Side-chain swaps in a minibinder against a Bradyrhizobium DUF86 protein

The target is a DUF86 domain-containing protein from Bradyrhizobium. The site is a mostly helical surface, with hydrophobic side chains in the middle, basic residues at one end and acidic loop residues at the other.

Target sequence: MAPSKTPAIRLLHIIGEAEAINRALDGVLRMDFEDSWVLQRAVEHGLLIISEAAKSLPSDLKDNAPNVAWRKIETLGNFLRHEYRDVDPELIWSITQDYLPNFLAAVRLLAESLREVESV

Starting minibinder, 80 residues: LRRRIRRVSRQIRRVERRVRRGKRREMRAFFAYFFAPASISPEEEEARAARFNEVLAQATPIERRLQRLEALRAALVALL

The binder's first helix lies across target Thr75, Leu76, Phe79, Leu91 and Ile95, and its second helix reaches from target Arg71 to His82. Every residue I mention from 71 upward is the target's, and the lower numbers are the binder's. All structures and outcomes here are computed, and none has been checked by experiment. Each step is made on the running best and compared with it.

Step 1 is M27E+F31R, in the first helix, where Met27 rests on target Phe79 and Leu91, and Phe31 on Leu91. The modelled interaction gets much stronger, and both swaps carry forward. The new side chains keep that packing, and Arg31 adds salt bridges to Asp88 and Glu90. Matching this acidic edge probably outweighs putting Glu27 near Asp88, though neither swap is tested alone.

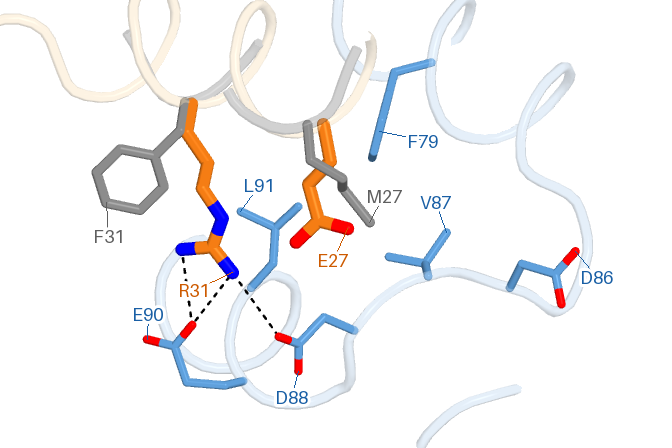
M27E+F31R by target Phe79, Asp88, Glu90 and Leu91, with old side chains gray, new ones orange and target residues blue. Each close-up shows one of several predicted models, with close polar atoms joined by dashes; some don't hold up in repeat predictions, and the text doesn't count them.

Step 2 is F34I+E63A. Phe34, in the first helix, lies against target Lys72, Ile95 and Tyr99, while Glu63, in the second, hydrogen-bonds to His82. Predicted affinity falls sharply. Ile34 keeps a backbone hydrogen bond to Lys72 but misses Ile95, and Ala63 has no lasting contact. Either loss could contribute.

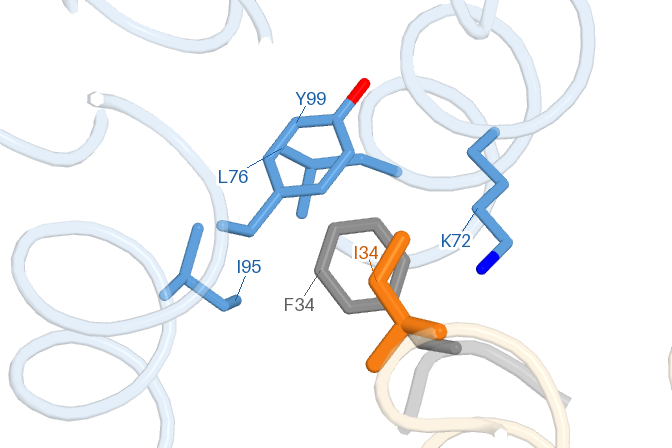
F34I beside target Lys72, Leu76, Ile95 and Tyr99.

Step 3, F34Q+E63N, replaces the same ring on Ile95 and Tyr99 and the same partner of His82. The pair is predicted to be very damaging. Gln34 retains only the backbone bond, and Asn63 hardly reaches His82. A polar amide is probably a poor substitute for the ring, although the two effects can't be separated.

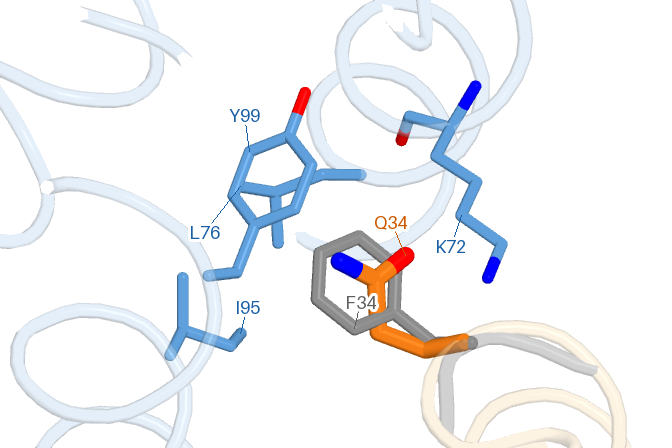
F34Q beside target Lys72, Leu76, Ile95 and Tyr99.

Step 4 is F30Y. Phe30 sits mid-site among target Thr75, Leu76, Phe79, Leu91 and Ile95. The modelled interaction gets much weaker. Tyr30 hydrogen-bonds to Thr75 and the backbone of Lys72 and Leu76, but loses Leu91 and Ile95. Satisfying the hydroxyl seems to pull the ring away from packing that is worth more than the new bonds.

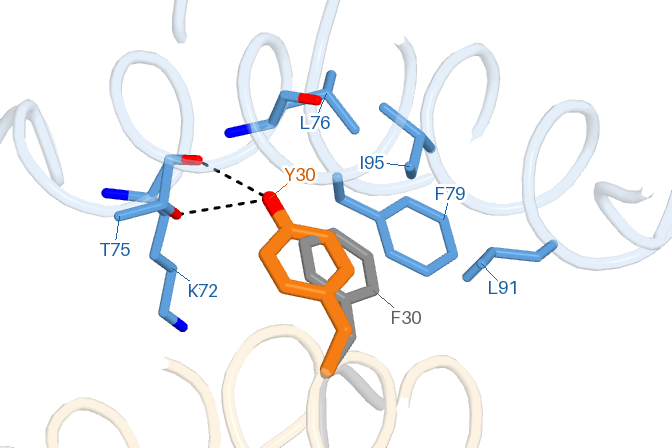
F30Y among target Thr75, Leu76, Phe79, Leu91 and Ile95.

In step 5, E26W replaces a first-helix glutamate that hydrogen-bonds to target His82 and sits near the like-charged Glu83. Predicted affinity falls a long way. Trp26 lies against Phe79 and His82, but binder Lys23 loses its salt bridges to Glu83 and Asp86, and Glu27 leaves Leu91. The bulky indole may be displacing its neighbours.

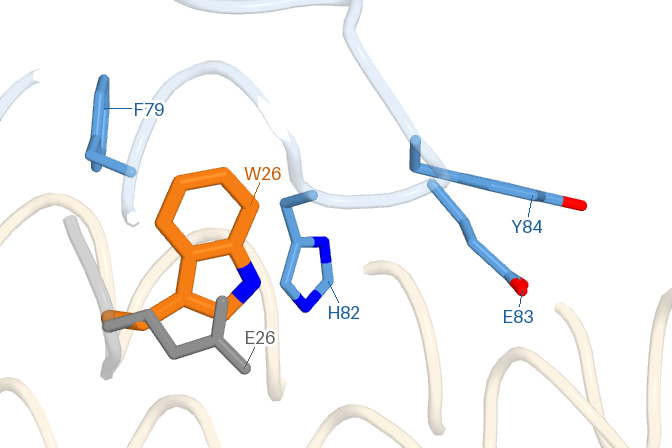
E26W near target Phe79, His82, Glu83 and Tyr84.

Step 6 is F34L alone, again at the ring touching target Lys72, Ile95 and Tyr99. The modelled interaction gets weaker. Leu34 keeps the same partners, so the contacts don't explain the drop; perhaps a flat ring covers them more fully.

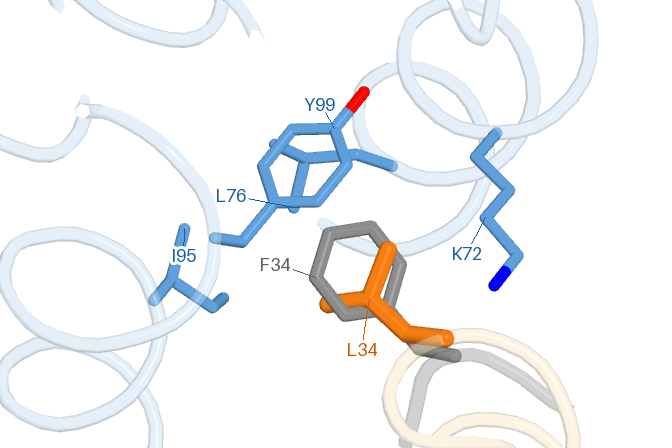
F34L beside target Lys72, Leu76, Ile95 and Tyr99.

Step 7, E26L, returns to the glutamate bonded to target His82 and close to Glu83. Predicted affinity rises, and Leu26 joins the running best. It nestles against Phe79, His82 and Glu83. The likely gain is packing with less charge repulsion, and since tryptophan also removes the charge, a moderate size appears to matter.

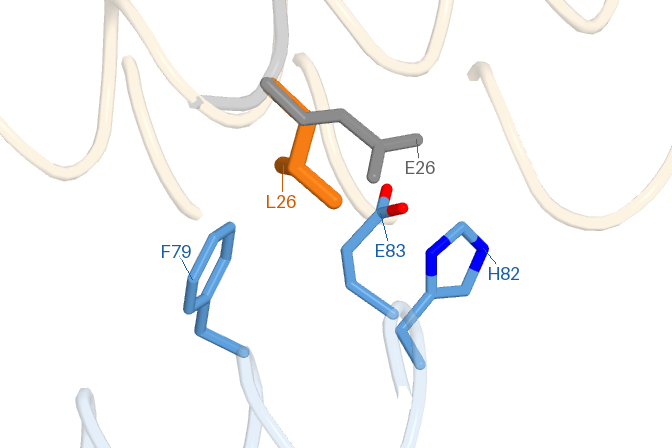
E26L near target Phe79, His82 and Glu83.

Step 8 is Y33W, at a first-helix tyrosine lying across target Arg71, Lys72 and Thr75. This swap is predicted to be strongly damaging. Trp33 touches the same residues, which leaves the cause unclear, though the larger ring may fit less well.

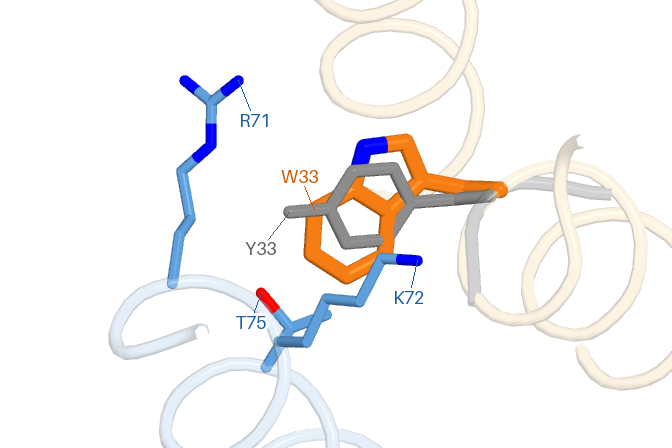
Y33W against target Arg71, Lys72 and Thr75.

Step 9 is K23H+F30V. Lys23, in the first helix, touches target Glu83 and forms a salt bridge with Asp86, while Phe30 fills the hydrophobic centre. The modelled interaction gets far weaker. His23 only grazes Phe79 and Asp86, and Val30 reaches Phe79 alone. Given step 4, I suspect the emptied centre, but the salt bridge goes at the same time.

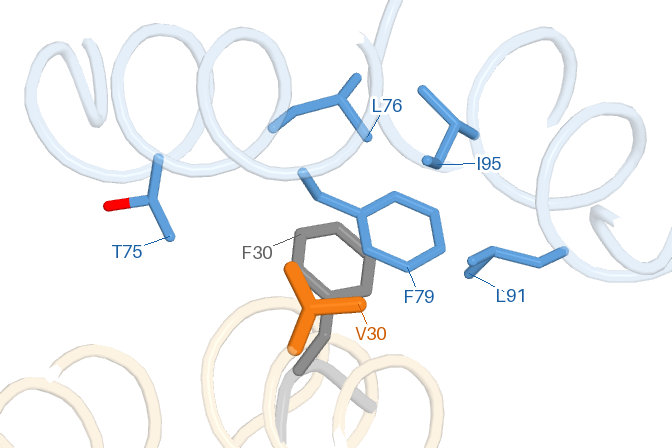
F30V among target Thr75, Leu76, Phe79, Leu91 and Ile95.

In step 10, A59N changes a second-helix alanine that just brushes target His82. The swap is predicted to be tolerated, with no real change, and the running best keeps alanine. Asn59 makes equally faint contact, which suggests a position on the fringe of the interface.

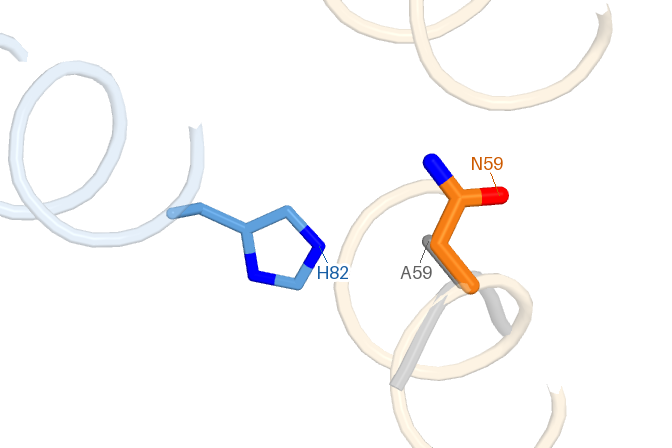
A59N near target His82.

Step 11 is F35L, where the first-helix ring covers target Leu91, Ser94 and Ile95. Predicted affinity falls. Leu35 holds only Ser94, and further along the helix Lys23 trades Glu83 and Asp86 for Tyr84. The smaller side chain probably can't span the patch, which may let the helix shift.

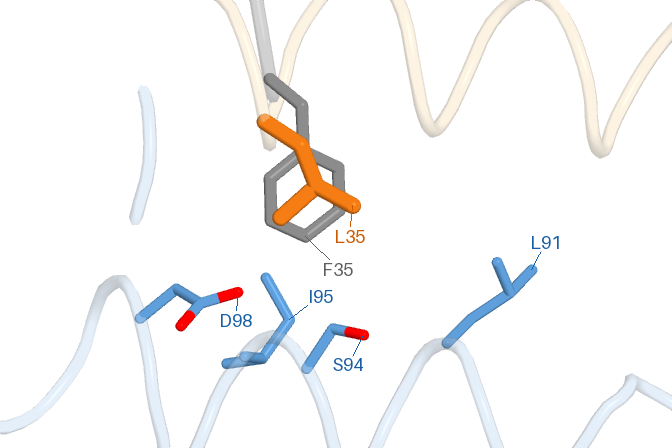
F35L beside target Leu91, Ser94, Ile95 and Asp98.

Step 12, L56V, alters a second-helix leucine leaning on target His82. The result is a weaker modelled interaction. Val56 still meets His82, so no lost contact accounts for it. Valine's shorter reach or lower helix propensity could be responsible.

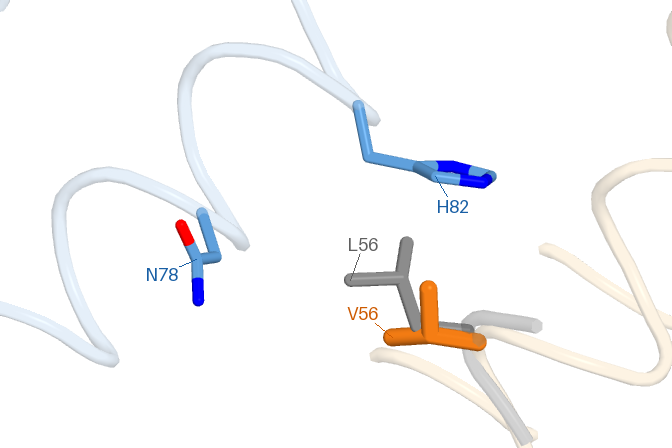
L56V near target Asn78 and His82.

Step 13 is E45R, at a second-helix glutamate in marginal contact with target Lys72. Predicted affinity falls steeply. Arg45 finds no stable partner, and the binder sits differently on the target. Repulsion from Arg71 and Lys72 is a plausible cause, but the changed pose makes any local explanation uncertain.

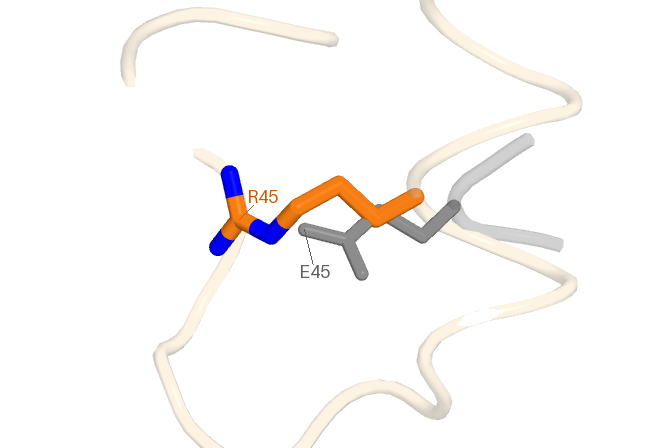
E45R with the old binder laid onto the new pose, and no target residue close enough to draw.

Step 14 is A49T+F52W, both in the second helix. Ala49 touches target Arg71, and Phe52 rests on Thr75 and Phe79. Together they are predicted to be highly damaging. Thr49 hydrogen-bonds to Arg71 and Trp52 keeps the old ring's partners, while binder Tyr33 loses Arg71. Crowding by either larger side chain is possible.

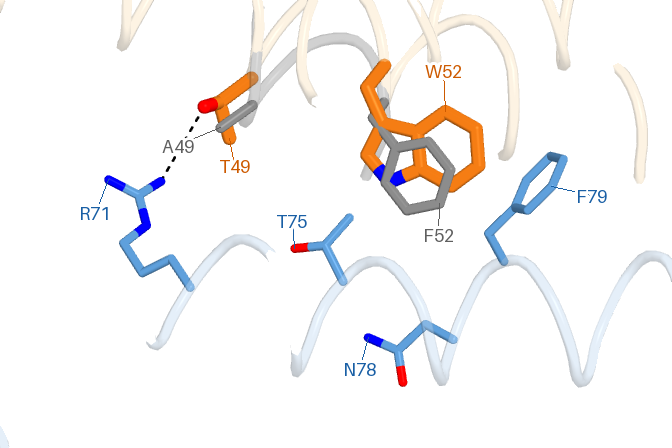
A49T+F52W beside target Arg71, Thr75, Asn78 and Phe79.

In step 15, K23N replaces the lysine that touches target Glu83 and pairs with Asp86. The swap is predicted to be advantageous and carries forward. Asn23 stays against Glu83 and hydrogen-bonds to His82, while binder Glu63 loses its own bond to that histidine. A short, neutral hydrogen bond may be worth more here than a flexible salt bridge.

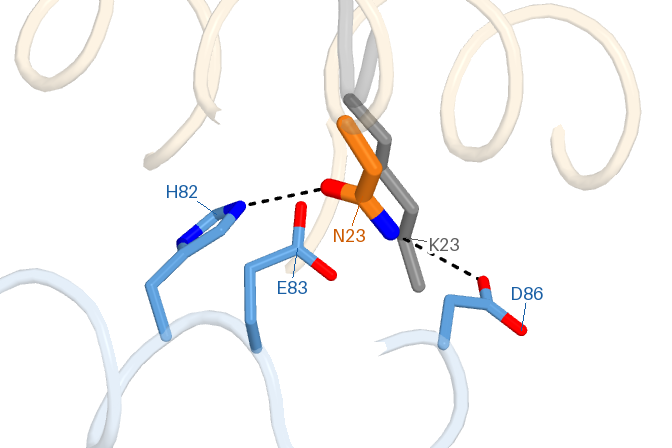
K23N near target His82, Glu83 and Asp86.

Step 16 is F34V, at the ring that still covers target Lys72, Ile95 and Tyr99. The modelled interaction gets weaker. Val34 keeps just the backbone bond to Lys72, and a new salt bridge from binder Glu45 to that lysine apparently doesn't make up for the lost packing.

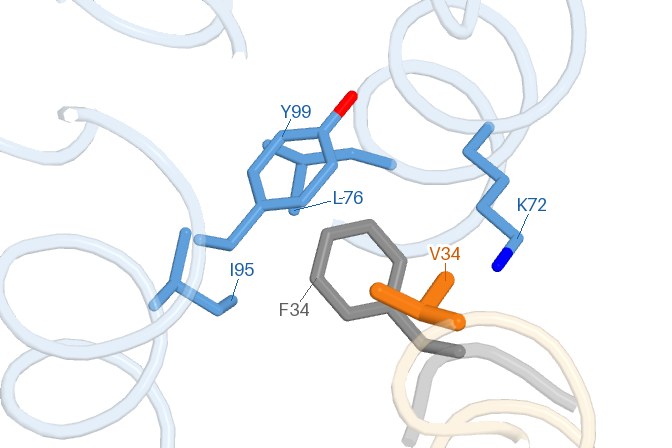
F34V beside target Lys72, Leu76, Ile95 and Tyr99.

Step 17 is N23H+E63Y. Asn23 bonds to target His82 and touches Glu83, while Glu63 now only skims His82. Predicted affinity stays about level, so the running best is unchanged. His23 keeps Glu83 but lacks the hydrogen bond, and Tyr63 settles against His82. A loss and a gain may cancel, or both may be minor.

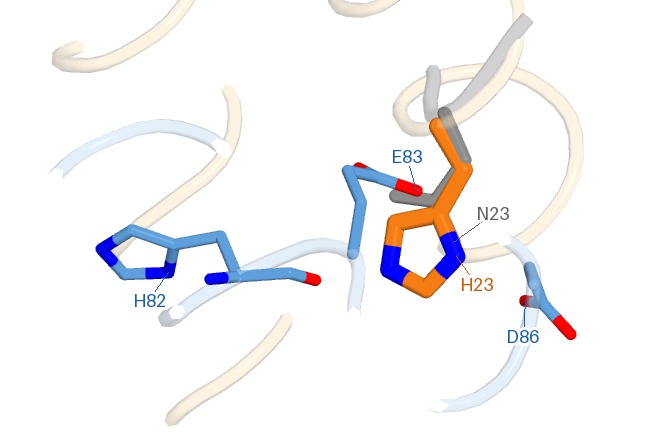
N23H near target His82, Glu83 and Asp86.

The overall best is the step 15 design, K23N+E26L+M27E+F31R. Its interface is confidently modelled, and its predicted interaction is much stronger than the starting design's.

Final sequence: LRRRIRRVSRQIRRVERRVRRGNRRLERAFRAYFFAPASISPEEEEARAARFNEVLAQATPIERRLQRLEALRAALVALL

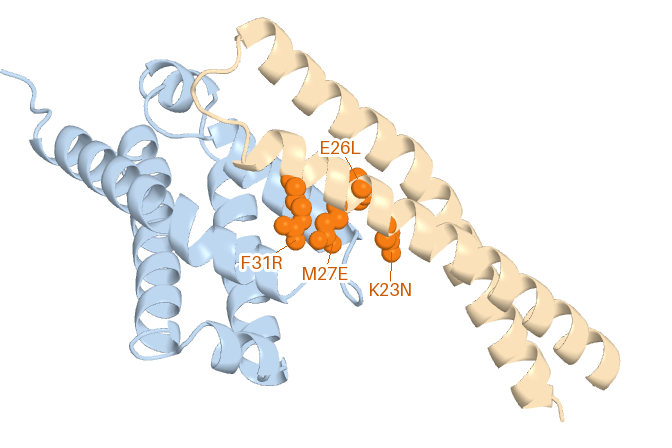
The whole final complex, with the target pale blue, the binder pale orange and side chains that differ from the start as orange spheres.

The predictions favor an aromatic core on the binder's first helix: Phe30 in the target's hydrophobic centre, Tyr33 across Arg71, Lys72 and Thr75, Phe34 on Ile95 and Tyr99, and Phe35 on Leu91, Ser94 and Ile95. The second helix supports this with Phe52 on Thr75 and Phe79, Leu56 on His82, and Ala49 and Glu46 at Arg71, though the Glu46 salt bridge is never varied.

Toward the target's acidic end, they favor a medium-sized hydrophobic residue at binder position 26, a small hydrogen-bonding one at 23, and Arg31 facing Asp88 and Glu90, tested only alongside Glu27. Position 59 accepts alanine or asparagine.

They argue against smaller aliphatic residues at 34 and 35, a hydroxyl on the ring at 30, tryptophan at 26 or 33, valine at 56, arginine at 45, and enlarging 49 and 52 together. On this surface, the predictions favor keeping the hydrophobic packing intact and tuning charge and size around its edge.